# Tuning an antibody against Lacticaseibacillus acetyl-CoA carboxylase

The target is acetyl-CoA carboxylase from Lacticaseibacillus, possibly a single domain of it.

Target sequence: MNKDAKIICDRIDQHFHPRRNHQYHIDVVNVSFLGKFNFFYKDMSKTERQRSIPLHSVESQDIEYLQQILRGISEHTNLSFEFHGFINGERWASNDRIIERQPSEMELSDGNPF

Starting antibody Fv, with heavy (HC) and light (LC) chains each numbered sequentially: VH: QITLKESGPTLVKPTQTLTLTCSFSGFSIDKMVVTVGWIRQPPGKALEWLALIYYDDDTEHTTSLKTRLTISKDTSKNQVVLTMTNMDPVDTATYYCARMSKSIFGNYYYLAIWGQGTTVTVSS VL: ELVLTQPPSVSAAPGQKVTISCSGSSSKFGRLVVSWYQQLPGTAPKLLIYDNNPRPSGIPDRFSGSKSGTSATLGITGLQTGDEADYYCGTAASSNNPGVFGGGTELTVL

Co-folded model of the target and the binder:
Amino acid sequence: MNKDAKIICDRIDQHFHPRRNHQYHIDVVNVSFLGKFNFFYKDMSKTERQRSIPLHSVESQDIEYLQQILRGISEHTNLSFEFHGFINGERWASNDRIIERQPSEMELSDGNPF
Amino acid sequence: QITLKESGPTLVKPTQTLTLTCSFSGFSIDKMVVTVGWIRQPPGKALEWLALIYYDDDTEHTTSLKTRLTISKDTSKNQVVLTMTNMDPVDTATYYCARMSKSIFGNYYYLAIWGQGTTVTVSS
Amino acid sequence: ELVLTQPPSVSAAPGQKVTISCSGSSSKFGRLVVSWYQQLPGTAPKLLIYDNNPRPSGIPDRFSGSKSGTSATLGITGLQTGDEADYYCGTAASSNNPGVFGGGTELTVL
Repeated sequence: MNKDAKIICDRIDQHFHPRRNHQYHIDVVNVSFLGKFNFFYKDMSKTERQRSIPLHSVESQDIEYLQQILRGISEHTNLSFEFHGFINGERWASNDRIIERQPSEMELSDGNPF
Repeated sequence: QITLKESGPTLVKPTQTLTLTCSFSGFSIDKMVVTVGWIRQPPGKALEWLALIYYDDDTEHTTSLKTRLTISKDTSKNQVVLTMTNMDPVDTATYYCARMSKSIFGNYYYLAIWGQGTTVTVSS
Repeated sequence: ELVLTQPPSVSAAPGQKVTISCSGSSSKFGRLVVSWYQQLPGTAPKLLIYDNNPRPSGIPDRFSGSKSGTSATLGITGLQTGDEADYYCGTAASSNNPGVFGGGTELTVL
């Protein structure tokens, strides 16, 4: 397993304690101006504040390397990924599929940055 | 090493209810986010999806069999259970369970690790 | 509703290359990813290719996968008699069904 993927998987397992009415996913944040991919474990609830637990930070801008990490994670866990900070229309390295990114708060909000 | 093993009766009579169990070794379904599926294969025929169960107990079933299938987890035994009602001779098949992995490109699953299969004959 | 179509059989001599096609019946196929499974005689299926082209650990690089918008292809080079098996393509539909398999392809190594 890729070394970065192993760190992320081990930390997911440390924090994963499934609770009723909670949904979980992994945020993958492309911080392009810092040359980093940041990974967060997200714990979503209708009744409680969401929680965001830092998993790992990877110094890279290489989409092919990101794909190696993501594949290692997906072999370990079925948590969904949400992609943030990617540019509109950016594609995966291994095929011509567009990265299905989340819109930024600015793209969704007319001046309400919450 | 991760393994899956199917168990249950090898012979059932028409109209009876089939109950199959998938037992896991090398991982725990109560501590990991995993999805488990069931597939069958009639003798000499193609693979056919039956059902799957997600980590949060949400389920999917093949539409044509939905009213006959129930899939559930027994986390205390580290098992997944498939129940199929009103068995008919056409349901004679080898039944497989599999641990699924999720595509990084969307909500698509593939069958990463298969059990050995159990053959079920439906006959009077 | 998606149907995956495979040739019923293919054959080639040891050491040769063979390809097995998998065609989707819907324009939605272009947005899907394909996996490939090998089923040796009397055994359970085994994953060969996932996400269109990667191989799981332990699968030799003479197995390859590719996908276009209308079809997916499994390639096998350096054929061996131990490669005689049924080969299935599969994808999970995004609908209320668990997934879709092709009809399977019987490979004979002559």

Every structure here, and every gain, loss or tie in binding, is a computed estimate rather than a measurement.

## Round 1: HC T35E + HC F105R

HC T35, in CDR-H1, hydrogen-bonds to target N78. HC F105, in CDR-H3, rests against target W92, N95 and R97. The pair of replacements is predicted to weaken binding greatly, so the start remains the running best.

The variant cannot be placed reliably on the target. Arginine may be repelled by target R97, or glutamate may be too long to fit beside target N78.

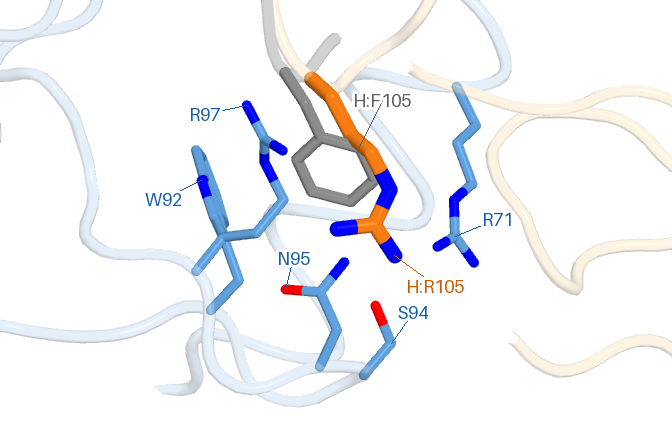
HC F105R, overlaid on the earlier pose near target R71, W92, N95 and R97, with the old side chain gray, the new one orange and the target blue. Each close-up shows one of several predicted models, with close polar atoms joined by dashes; the text follows the consensus of the predictions, so the two can differ.

## Round 2: HC R99K + HC F105I + HC Y109K

Besides the HC F105 ring, this round changes HC R99, which hydrogen-bonds to the backbone of target H76, and HC Y109, which lies against target N78. The variant is predicted to bind worse and is dropped.

Its pose is uncertain. Removing two aromatic rings plausibly costs packing, but no single replacement can be blamed.

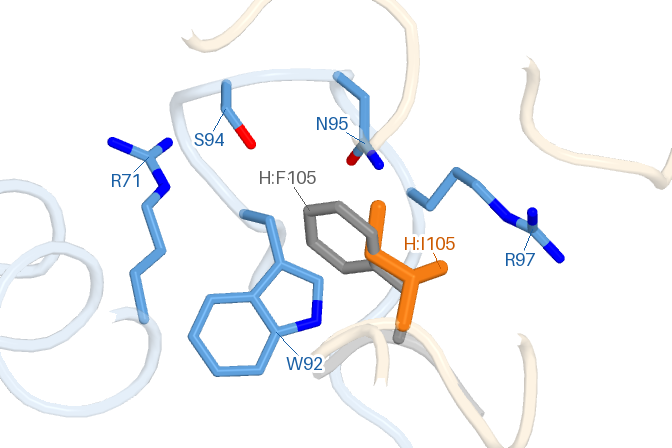
HC F105I with target R71, W92, N95 and R97.

## Round 3: HC V33A + HC F105Y

HC V33 touches target F16, N78 and L79 and shares a backbone hydrogen bond with that N78. HC F105 sits against target W92, N95 and R97. These replacements are predicted to boost binding substantially, and both enter the running best.

HC Y105 keeps the ring's packing and adds hydrogen bonds to target R71 and N95, so its hydroxyl seems well suited to this partly polar patch. HC A33 retains the backbone bond and still touches target F16 and L79, while HC Y55 now reaches that leucine too. How the credit divides is unknown.

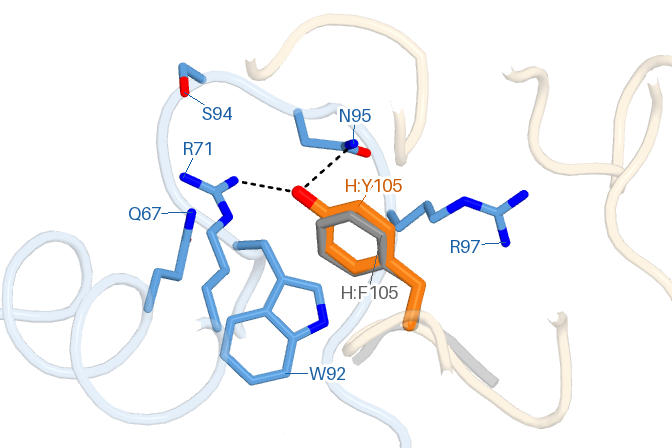
HC F105Y among target Q67, R71, W92, N95 and R97.

## Round 4: HC Y55T + HC Y105N

Two tyrosines become small polar residues: HC Y55, in CDR-H2 against target L79, and HC Y105, against target W92, N95 and R97. Predicted binding is far worse, and the running best stands.

No trustworthy pose emerges. Threonine and asparagine can form hydrogen bonds, but probably lack the reach and surface of the rings.

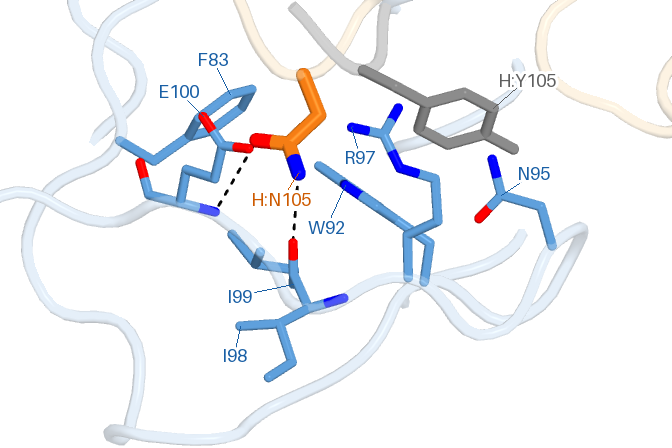
HC Y105N near target F83, W92, N95 and R97.

## Round 5: HC Y55P + HC R99Q + LC N53Y

HC Y55 contacts target L79, HC R99 bonds to the backbone of target E75 and H76, and LC N53 grazes target S94. Replacing all three is predicted to diminish binding sharply, so none is kept.

The binding geometry is unresolved. Proline could distort CDR-H2, and neutral glutamine may be a poorer partner than arginine for the end of the target's helix.

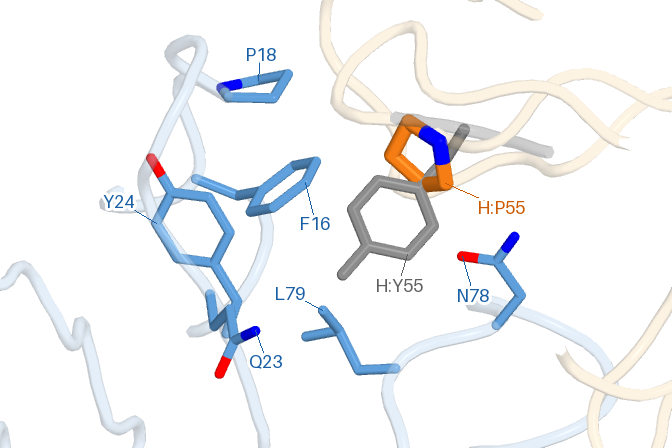
HC Y55P with target F16, P18, Y24, N78 and L79.

## Round 6: HC K102S + LC R31A

HC K102 lies along target N78 and S80 and hydrogen-bonds to target S74 and S80. LC R31 makes a backbone hydrogen bond with target R97. With both shortened, the design is predicted to bind much worse and is set aside.

Without a dependable pose, one can only infer that at least one of these positions benefits from length or positive charge.

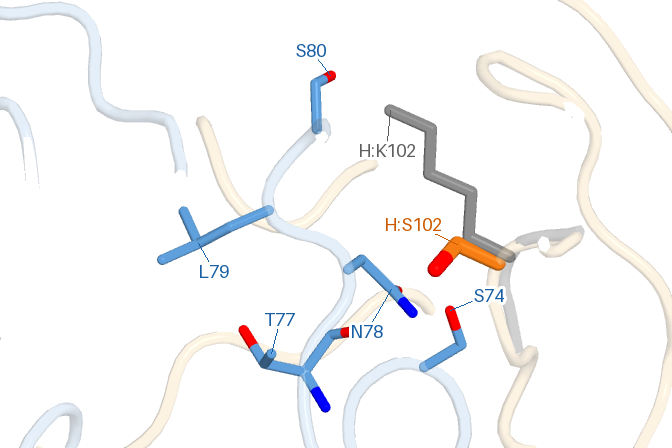
HC K102S, overlaid on the earlier pose beside target S74, N78 and S80.

## Round 7: HC Y105L + LC V33I

HC Y105 supplies both ring packing and hydrogen bonds to target R71 and N95, while LC V33 only brushes target R97. This combination is predicted to weaken binding greatly, leaving the running best unchanged.

HC L105 still touches target W92 and R97, but those hydrogen bonds are gone. LC I33 makes fuller contact with target R97, which leaves the missing tyrosine as the likelier cause.

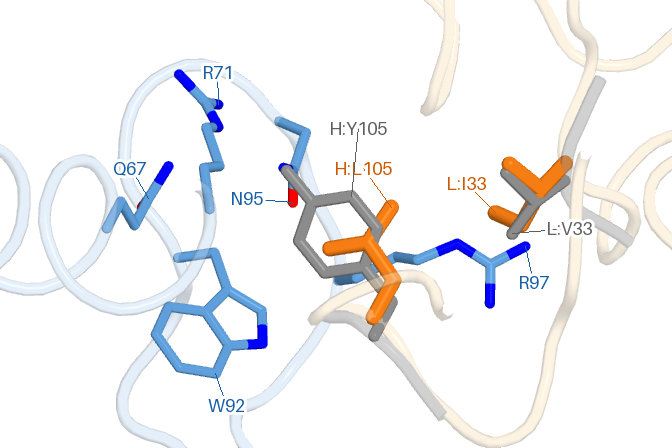
HC Y105L + LC V33I around target R71, W92, N95 and R97.

## Round 8: HC M32H + HC K102R + LC R31S

HC M32 leans on target H76, HC K102 bonds to target S74 and S80, and LC R31 bonds to target R97. The prediction is worse binding, and the replacements are discarded.

HC H32 leaves target H76 and merely skims target D13 and F16. HC R102 stays against target S80 without the hydrogen bond, and LC S31 hardly reaches target R97. Any of these losses could contribute.

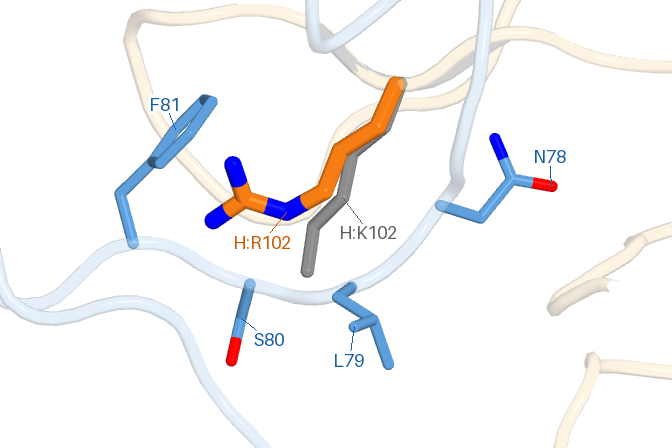
HC K102R beside target N78, L79, S80 and F81.

## Round 9: HC K102R + HC N107H + LC L32I

HC K102R returns with different partners: HC N107 lightly touches target S80, and LC L32 lightly touches target R97. Predicted binding is about the same, so the running best stays.

HC R102 again lacks the bond to target S80, HC H107 makes no lasting contact, and LC I32 remains peripheral. Arginine thus seems an acceptable substitute for lysine, which points to HC M32H or LC R31S as the trouble in round 8.

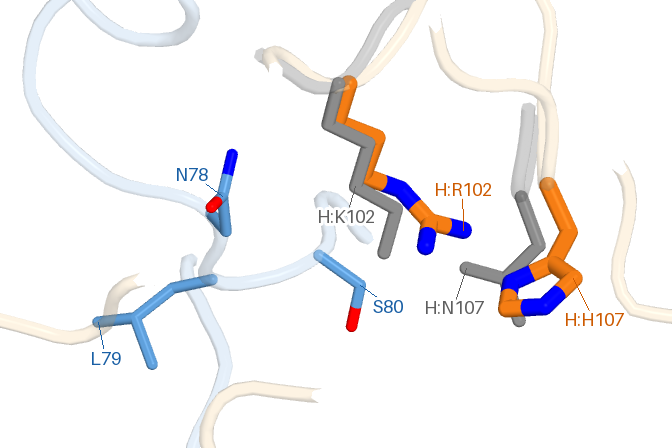
HC K102R + HC N107H with target N78, L79 and S80.

## Round 10: HC T35H + HC Y105L

Both outgoing residues form hydrogen bonds, HC T35 to target N78 and HC Y105 to target R71 and N95. The variant is predicted to bind far worse and goes no further.

HC H35 touches target N78 without bonding, and HC L105 holds only target R97. Elsewhere, HC K102 loses its bond to target S80, LC R31 its bond to target R97, and LC Y50 its contact with target R71. Such scattered losses suggest that the whole interface shifts.

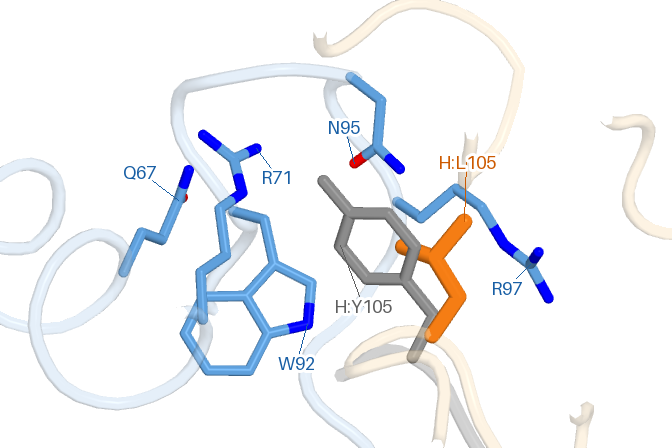
HC Y105L near target R71, W92, N95 and R97.

## Round 11: HC T35D

HC T35, hydrogen-bonded to target N78, is the only residue changed. Aspartate is predicted to strengthen binding and joins the running best.

HC D35 preserves the bonds to target N78 and also presses against it, while HC K102 and HC Y109 stop packing there. HC Y108 gains a hydrogen bond to target R97. A short carboxylate probably complements the asparagine amide well. The larger glutamate and histidine appeared only alongside other replacements, so their own effects are unclear.

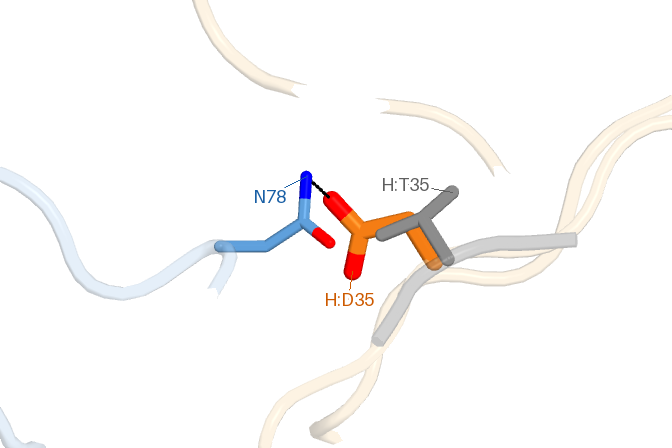
HC T35D next to target N78.

## Round 12: HC Y105P + HC N107H

HC Y105 spans target R71, W92, N95 and R97, and HC N107 just reaches target S80. Changing them is predicted to diminish binding severely, and the running best holds.

HC P105 touches target W92 and N95 but lacks the tyrosine's hydrogen bonds, and HC H107 grazes target F81. HC D35 and HC Y108 each lose a hydrogen bond, and HC I104 leaves target R71. New bonds from HC K102 to target N78 and LC Y50 to target R71 apparently cannot compensate. Proline may reshape the loop as well as removing the aromatic surface.

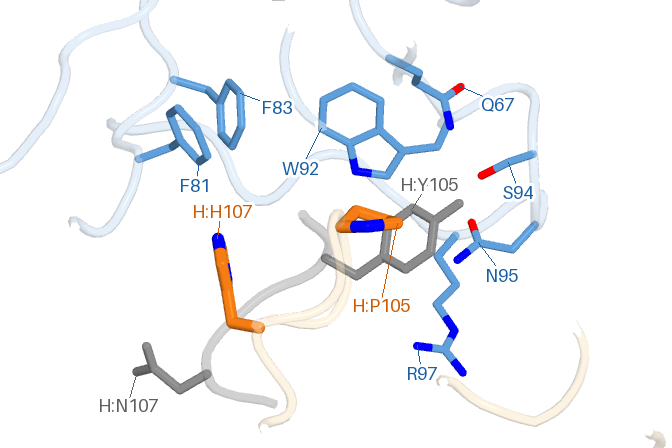
HC Y105P + HC N107H among target F81, W92, N95 and R97.

## Round 13: LC V33L

LC V33, in CDR-L1, makes only glancing contact with target R97. Leucine is predicted to leave binding essentially unchanged and is not adopted.

The longer side chain does settle against target R97, but that extra contact seems worth little alone.

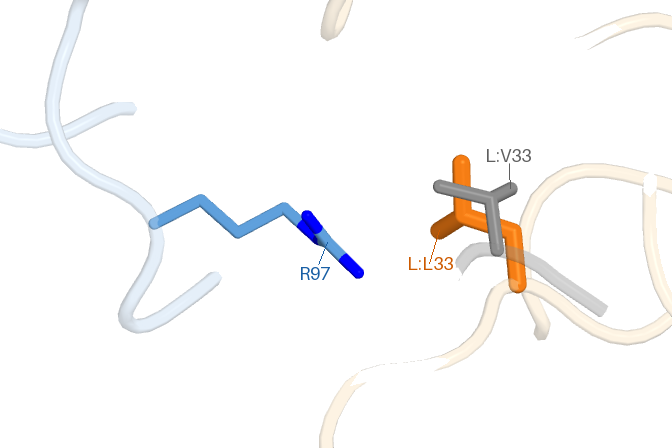
LC V33L beside target R97.

## Round 14: HC D30S + HC L111P + LC V33L

The same light-chain replacement near target R97 now accompanies changes to HC D30, which skims target P18, and HC L111, which has no persistent target contact. Together they are predicted to boost binding, and all three enter the running best.

LC L33 again rests on target R97, HC S30 still skims target P18, and HC P111 stays off the target. HC R99 and HC K102 gain bonds to the backbone of target E75 and N78, respectively. HC D35 loses its backbone bond to target N78, and HC Y108 its bond to target R97.

Since LC V33L alone was neutral, the heavy-chain changes probably matter, perhaps by adjusting loop shape. Their own contacts do not explain the gain.

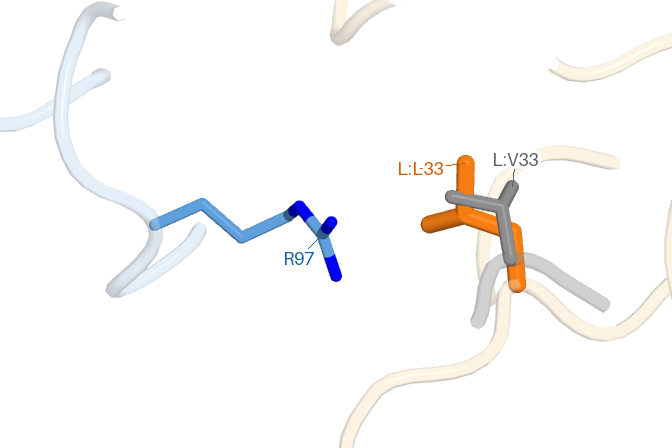
LC V33L with target R97.

## What this target wants from a binder

The overall best comes from round 14 and is predicted to bind far better than the start, with a confidently modelled interface. It carries HC D30S + HC V33A + HC T35D + HC F105Y + HC L111P + LC V33L.

Final sequence: VH: QITLKESGPTLVKPTQTLTLTCSFSGFSISKMAVDVGWIRQPPGKALEWLALIYYDDDTEHTTSLKTRLTISKDTSKNQVVLTMTNMDPVDTATYYCARMSKSIYGNYYYPAIWGQGTTVTVSS VL: ELVLTQPPSVSAAPGQKVTISCSGSSSKFGRLLVSWYQQLPGTAPKLLIYDNNPRPSGIPDRFSGSKSGTSATLGITGLQTGDEADYYCGTAASSNNPGVFGGGTELTVL

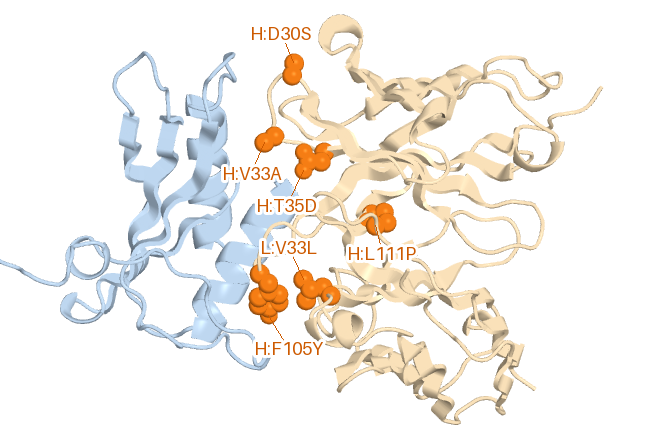
The final complex, with the target pale blue, the binder pale orange and side chains that differ from the start as orange spheres.

The predictions favor a grip on two patches. At target R71, W92, N95 and R97, they favor HC Y105, which combines a flat ring with a hydrogen-bonding tip. LC R31 and LC L33 support it at target R97, while hydrophobic HC I104, never varied, covers target Q67, L70 and R71.

Around target N78, they favor a short hydrogen-bond acceptor, HC D35, the only replacement predicted to help when tested alone. A long, positive side chain appears to suit HC position 102 near target S80. Small HC A33 and aromatic HC Y55 cover target F16 and L79, while HC M32 and HC R99 hold the helix end at target H76.

The predictions disfavor designs that put a non-aromatic residue at HC 105, a bulky one at HC 35 or a short one at HC 102, and those that give up HC Y55, HC R99 or LC R31. All these warnings come from combined replacements, and the one for HC 105 recurs most often.